Substitutions in a minibinder against protoporphyrinogen IX dehydrogenase

The target was protoporphyrinogen IX dehydrogenase [quinone] from Candidatus Pantoea edessiphila.

Target sequence: MKALIIFYSRNGQTKKIASYIADHMRTNQLCDLVNIRDAIHINFDWKQYNRILIGASIYYGYFNPIVDIFIKSNLLALKKLISGFFSVNLTARKYEKSSPHTNSYTYKFLVSSPWKPDCCAVFAGALQYSRYHWLDRAMIKIIMFITGGETNSQCDIEYTDWEQVKIFTNFFQQIRKQGFI

Starting binder sequence: MIREILEKLLSEYGMYIMNEEIFERLVEKYKELEERNEGKSSSQQMKEILMEALDVLGEKEEQ

Every structure and binding outcome here came from prediction, and none from measurement.

Design 1 applied Ile17Trp + Arg25Asp to the starting binder, the initial template. Ile17, on the binder's strand, packed against target Phe171, and Arg25 hydrogen-bonded to the backbone of target Arg176. Computed against the template, the outcome was strongly negative for binding. No reliable bound arrangement emerged. Tryptophan may have been too bulky, and aspartate cannot replace arginine as a hydrogen-bond donor.

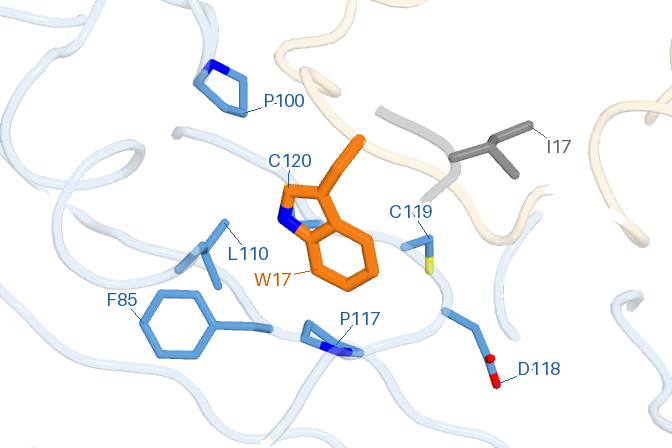
Ile17Trp laid onto the template's pose near target Pro117, Asp118, Cys119 and Cys120, with the old side chain gray, the new one orange and target residues blue. These views use one predicted model apiece and draw its polar contacts as dashes; the discussion ignores those that don't recur across predictions.

Design 2 carried Glu12Asp + Tyr16Phe + Leu54Gln. Glu12 had no stable contact, Tyr16 paired backbones with target Cys120 and packed against it, and Leu54 lay on target Phe171. Per the model, affinity probably did not change, and the template stayed. The binder shifted: Phe16 kept Cys120 and added target Asn103 and Tyr107, while Gln54 left Phe171 to hydrogen-bond with target Gln174. Gains and losses may have cancelled.

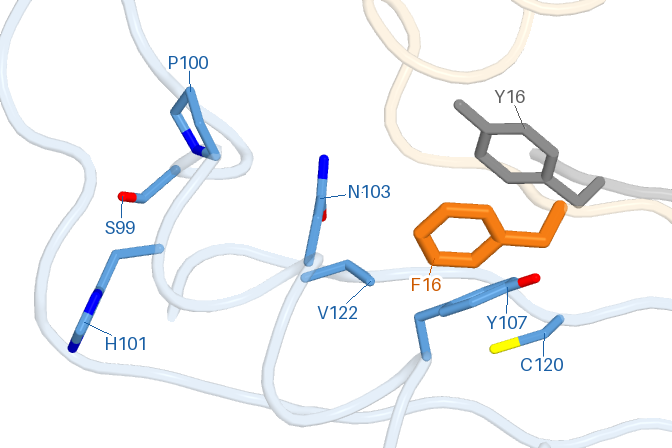
Tyr16Phe with target Asn103, Tyr107 and Cys120.

Design 3 carried Met15Val + Ile22Phe. Met15 rested on target Phe168 and Phe171, and Ile22 on target Asp118, Phe171 and Ile175. Predicted affinity showed a steep decline from the template. The model could not place the binder with confidence. Valine may have underfilled one hydrophobic site, or phenylalanine overfilled the other.

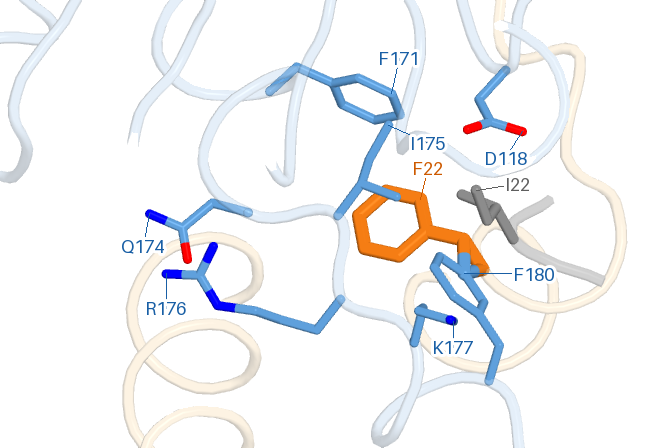
Ile22Phe with target Asp118, Phe171 and Ile175.

Design 4 carried Met51Val + Asp55Ser, both in the binder's third helix. Met51 packed against target Ile167, and Asp55 grazed target Asn170 and Gln174. In short, better binding was predicted, and this design became the template. Val51 still met Ile167, and Ser55 only brushed Gln174. The contacts did not explain the gain, though a less flexible side chain at 51 or the removal of a charge at 55 could have helped.

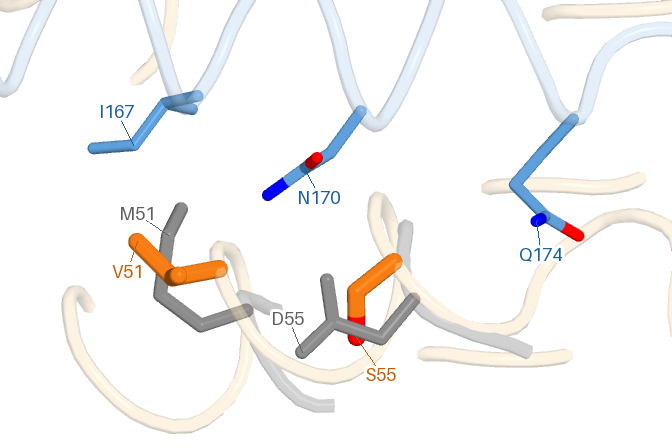
Met51Val + Asp55Ser with target Ile167, Asn170 and Gln174.

Design 5 carried Glu12Asp + Ile17Val, shortening both side chains. Glu12 grazed target Lys97, and Ile17 packed against target Phe171. The computed comparison with the template was negative for binding. Asp12 had no lasting contact, while Val17 still reached Phe171, and such small differences gave no clear reason for the decline.

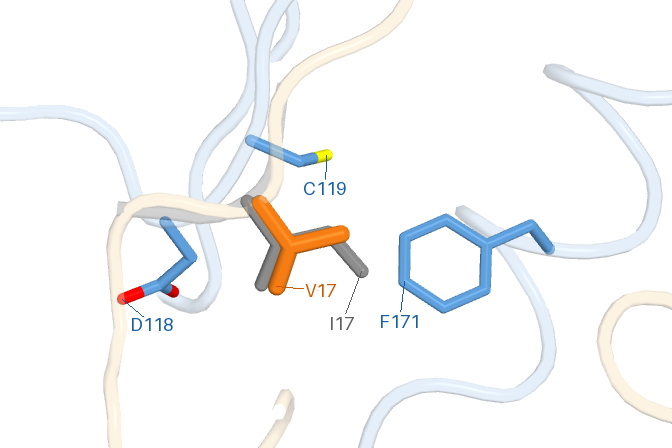
Ile17Val with target Asp118, Cys119 and Phe171.

Design 6 carried Tyr13Thr + Gly14Val. Tyr13 lay on target Ile167 and hydrogen-bonded through its backbone to target Gln164, while Gly14 paired backbones with target Val122. According to the model, affinity probably fell sharply. No dependable complex was obtained. Threonine offers less packing surface than a ring, and branched valine may not have suited the loop leading into the binder's strand.

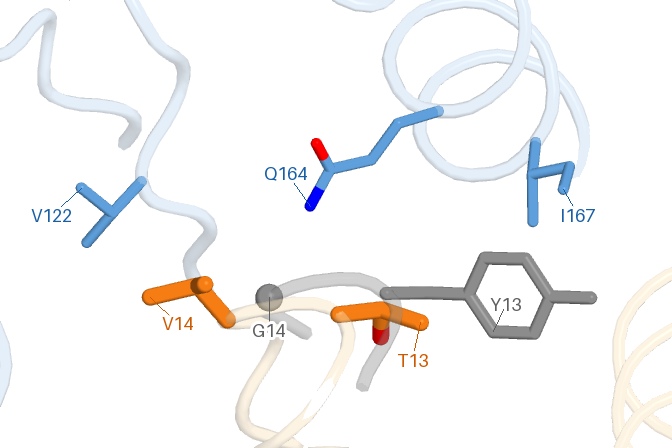
Tyr13Thr + Gly14Val with target Val122, Gln164 and Ile167.

Design 7 carried Gly14Ala + Tyr16Phe. Gly14 paired with target Val122, and Tyr16 now hydrogen-bonded to target Asn103 besides holding Cys120. Predicted affinity declined from the template. Both backbone pairings survived, Ala14 packed against Val122, and Phe16 exchanged Asn103 for target Thr106, Tyr107 and Leu110. Elsewhere, binder Tyr13 and Arg25 lost their hydrogen bonds and Val51 left target Ile167. Even a methyl group at 14 may have displaced the binder, although it was not tested alone.

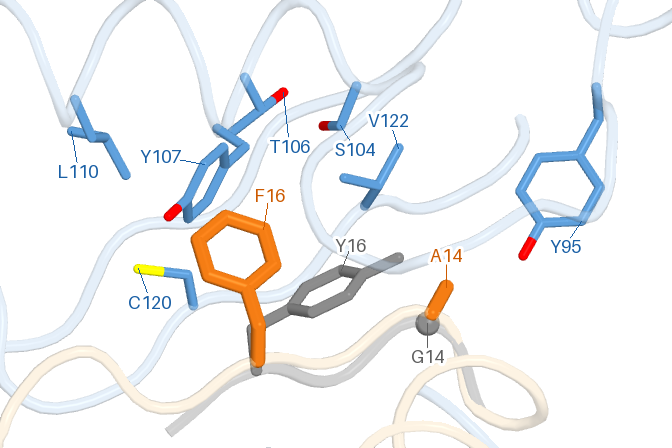
Gly14Ala + Tyr16Phe with target Tyr107, Leu110, Cys120 and Val122.

Design 8 carried Met15Tyr + Arg25Asp + Glu59Val. Met15 sat on target Phe168 and Phe171, Arg25 bonded to the backbone of target Arg176, and Glu59 skimmed target Gln174. The predicted upshot was worse binding. Tyr15 kept Phe168 and reached target Ala121, Gln164 and Ile167, but left Phe171. Asp25 found no regular partner, and binder Gly58 lost its bond to Gln174. The new contacts apparently did not repay these losses.

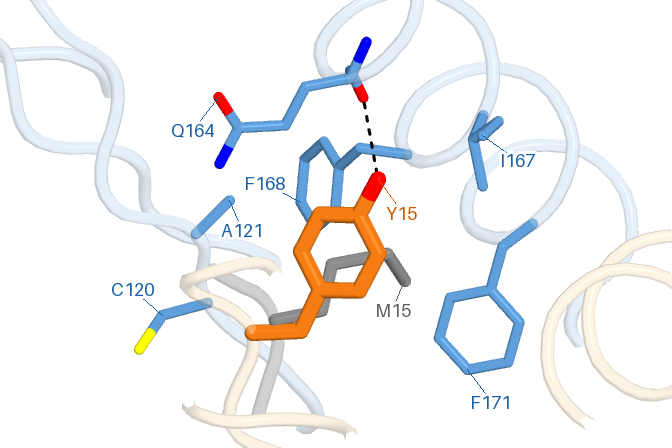
Met15Tyr with target Ala121, Gln164, Ile167, Phe168 and Phe171.

Design 9 carried Tyr13Phe + Leu57Phe. Tyr13 contacted target Gln164 and Ile167, and Leu57, in the loop after the binder's third helix, packed against target Phe171. Computed against the template, the result was positive for binding, and both substitutions were carried forward. Phe13 added packing on Gln164, and Phe57 spread across target Phe171, Gln174 and Ile175. The backbones of binder Leu54 and Ser55 also gained hydrogen bonds to Gln174. Fuller coverage of this target helix was a plausible cause.

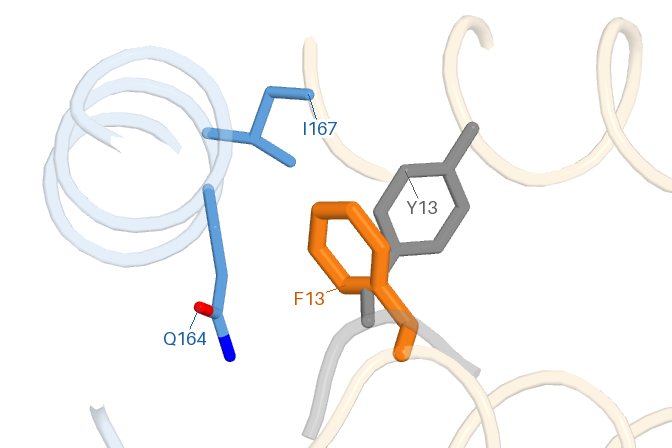
Tyr13Phe with target Gln164 and Ile167.

Design 10 carried Leu6Val + Met18Gln + Val51Ile. Leu6 had no persistent contact, Met18 packed on target Pro117, Cys119 and Cys120 and paired backbones with target Asp118, and Val51 touched target Ile167. The model suggested that affinity was unaltered, so the template stayed. Ile51 still met Ile167. Gln18 kept the pairing and the Cys120 contact and hydrogen-bonded to the backbone of Pro117, perhaps making up for lost packing.

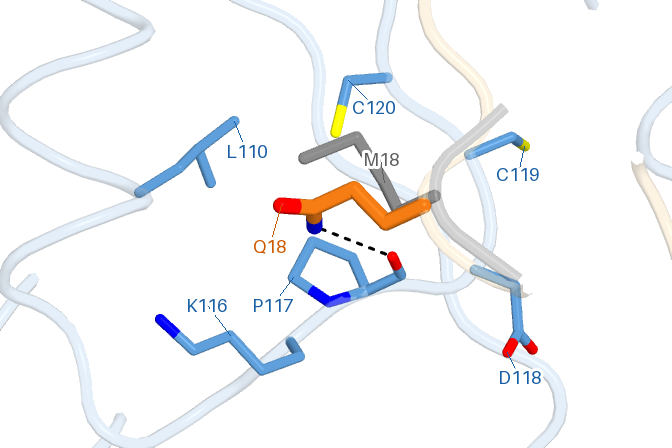
Met18Gln with target Pro117, Asp118, Cys119 and Cys120.

Design 11 carried Ser11Lys + Ile17Val. Ser11 brushed target Asn103, and Ile17 packed against target Phe171. Predicted affinity showed no real departure from the template, which was retained. Lys11 only grazed target His101, and Val17 held Phe171. Valine therefore seemed tolerable here, and could not simply be blamed for design 5.

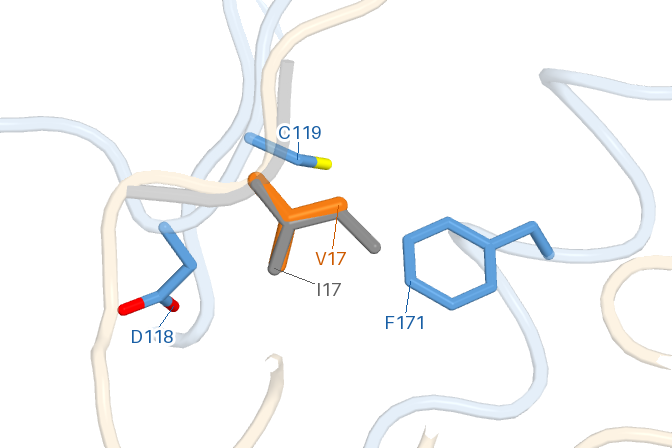
Ile17Val with target Asp118, Cys119 and Phe171.

Design 12 carried Phe13Trp + Glu21Arg + Phe57Lys. Phe13 lay on target Gln164 and Ile167, Glu21 had no consistent partner, and Phe57 covered target Phe171, Gln174 and Ile175. Put briefly, much worse binding was expected. Trp13 kept the same partners and Arg21 reached target Gln178, but Lys57 retained only Gln174. Replacing a ring with a charged chain on this hydrophobic patch was the likeliest cost.

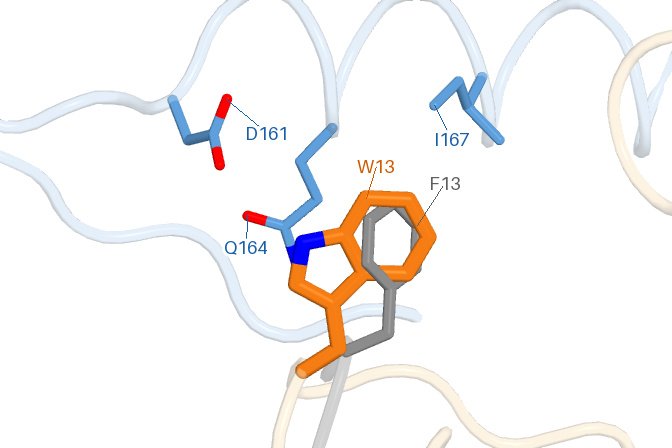
Phe13Trp with target Asp161, Gln164 and Ile167.

Design 13 carried Met15Leu + Phe57Trp. Met15 bridged target Phe168 and Phe171, and Phe57 covered target Phe171, Gln174 and Ile175. Relative to the template, the computed outcome was negative for binding. Trp57 kept that coverage and added a hydrogen bond to the backbone of Phe171, whereas Leu15 touched only Phe168. As in design 8, position 15 had lost Phe171, suggesting that methionine's long, flexible chain mattered, though the larger ring at 57 could also have contributed.

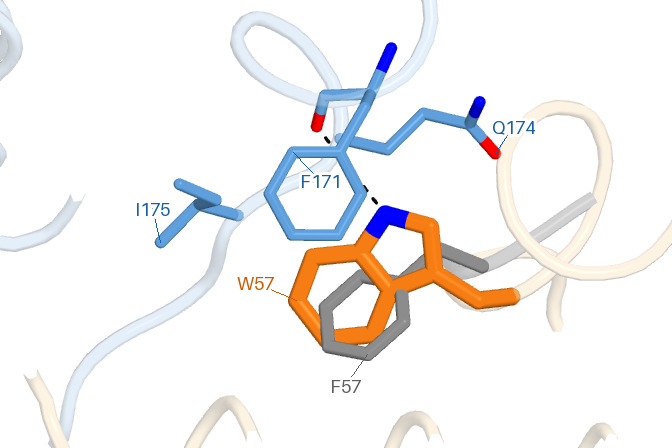
Phe57Trp with target Phe171, Gln174 and Ile175.

Design 14 carried Tyr16Trp + Lys40Ala + Ser55Asn. Tyr16 engaged target Asn103 and Cys120, Lys40 had no regular contact, and the backbone of Ser55 bonded to target Gln174. Per the model, affinity probably rose, and this design became the template. Trp16 kept Cys120 and traded Asn103 for packing on target Val122. Asn55 kept the backbone bond and added a hydrogen bond to target Asn170, which suits an amide partner. Ala40 made no stable contact either, so the gain plausibly came from 16, 55 or both.

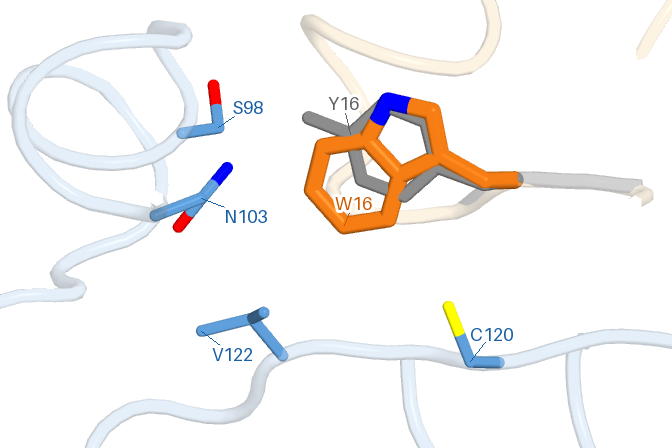
Tyr16Trp with target Asn103, Cys120 and Val122.

Design 15 carried Trp16Glu + Val56Thr. Trp16 packed on target Cys120 and Val122, and Val56 skimmed target Gln174. Predicted affinity stayed about level, and the template was kept. Glu16 packed on target Pro100 instead but preserved the backbone pairing with Cys120, while Thr56 remained marginal. The backbone at 16 thus seemed to matter more than the ring, hinting that Asn55 had contributed to the preceding gain.

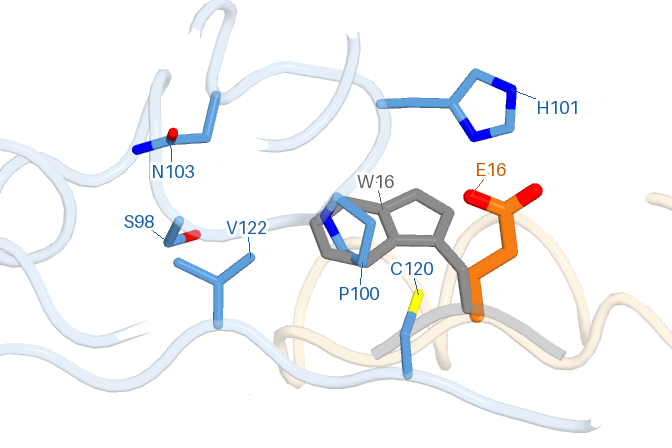
Trp16Glu with target Pro100, Cys120 and Val122.

Design 16 carried Glu12Asp + Phe57Leu. Glu12 grazed target Ser98, and Phe57 spanned target Phe171, Gln174 and Ile175. In short, the prediction was for much worse binding. Asp12 had no lasting partner, Leu57 reached only Phe171, and binder Leu54 lost its backbone bond to Gln174. Leucine was probably too small for the patch, although Asp12 had also appeared in the decline of design 5.

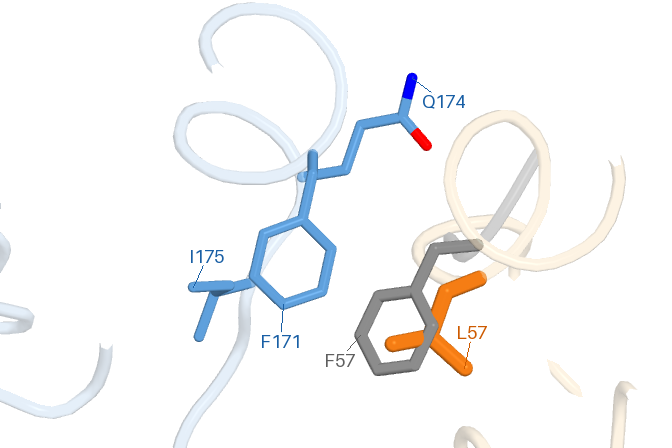
Phe57Leu with target Phe171, Gln174 and Ile175.

Design 17 carried Ser11Lys + Met18Gln. Ser11 brushed target Ser98 and Pro100, while Met18 packed on target Pro117 and paired with target Asp118. The computed outcome was flat for binding, leaving the template in place. Lys11 just reached target Asn103. Gln18 again kept the pairing, bonded to the backbone of Pro117 and packed on target Cys120, so this site appeared to accept a polar side chain.

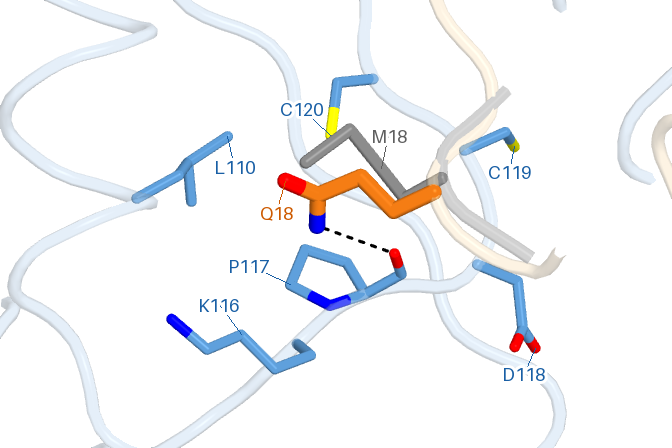
Met18Gln with target Pro117, Asp118 and Cys120.

Design 18 carried Leu54Ile + Phe57Leu. Leu54 packed on target Ile167 and Phe171 and bonded through its backbone to target Gln174, and Phe57 covered target Phe171, Gln174 and Ile175. According to the model, affinity probably dropped steeply. Ile54 kept Phe171 and met target Asn170 but lost Ile167 and the bond, while Leu57 again touched only Phe171. Large declines with different accompanying substitutions pointed to the loss of Phe57 as a shared cause.

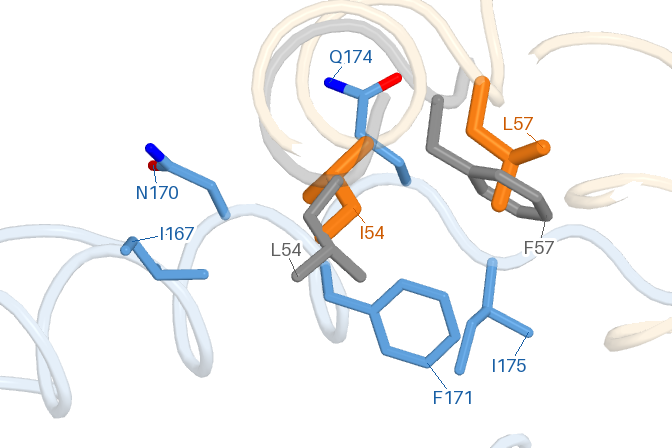
Leu54Ile + Phe57Leu with target Ile167, Asn170, Phe171, Gln174 and Ile175.

The best overall was design 14, which differed from the start by Tyr13Phe + Tyr16Trp + Lys40Ala + Met51Val + Asp55Asn + Leu57Phe. Its interface was modelled with confidence, and it was predicted to bind far better than the starting binder.

Final binder sequence: MIREILEKLLSEFGMWIMNEEIFERLVEKYKELEERNEGASSSQQMKEILVEALNVFGEKEEQ

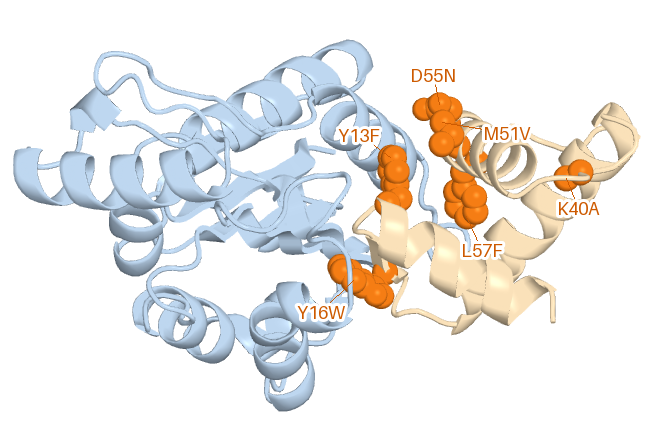
The whole final complex, with the target pale blue, the binder pale orange and the side chains that differ from the start shown as orange spheres.

The predictions favored a binder that paired its backbone with target Asp118, Cys120 and Val122 while covering the helix face around target Phe171. For the pairing, they favored glycine at binder position 14 and tolerated varied side chains at 16 and 18. For the helix face, they favored hydrophobic side chains of fitting size: Phe13 and valine or isoleucine at 51 on target Ile167, Met15 across target Phe168 and Phe171, Ile17 and Leu54 on Phe171, Ile22 by Ile175, and above all Phe57 across Phe171, Gln174 and Ile175. At the polar rim, the favored design had binder Asn19, Arg25 and Asn55 hydrogen-bonding to target Asp118, the Arg176 backbone and Asn170, respectively.

The predictions disfavored designs with leucine, lysine or tryptophan in place of Phe57, any tested replacement of Gly14 or Met15, threonine at 13, large rings at 17 or 22, or aspartate at 25. Because every substitution came with others, these preferences remained inferences about individual positions.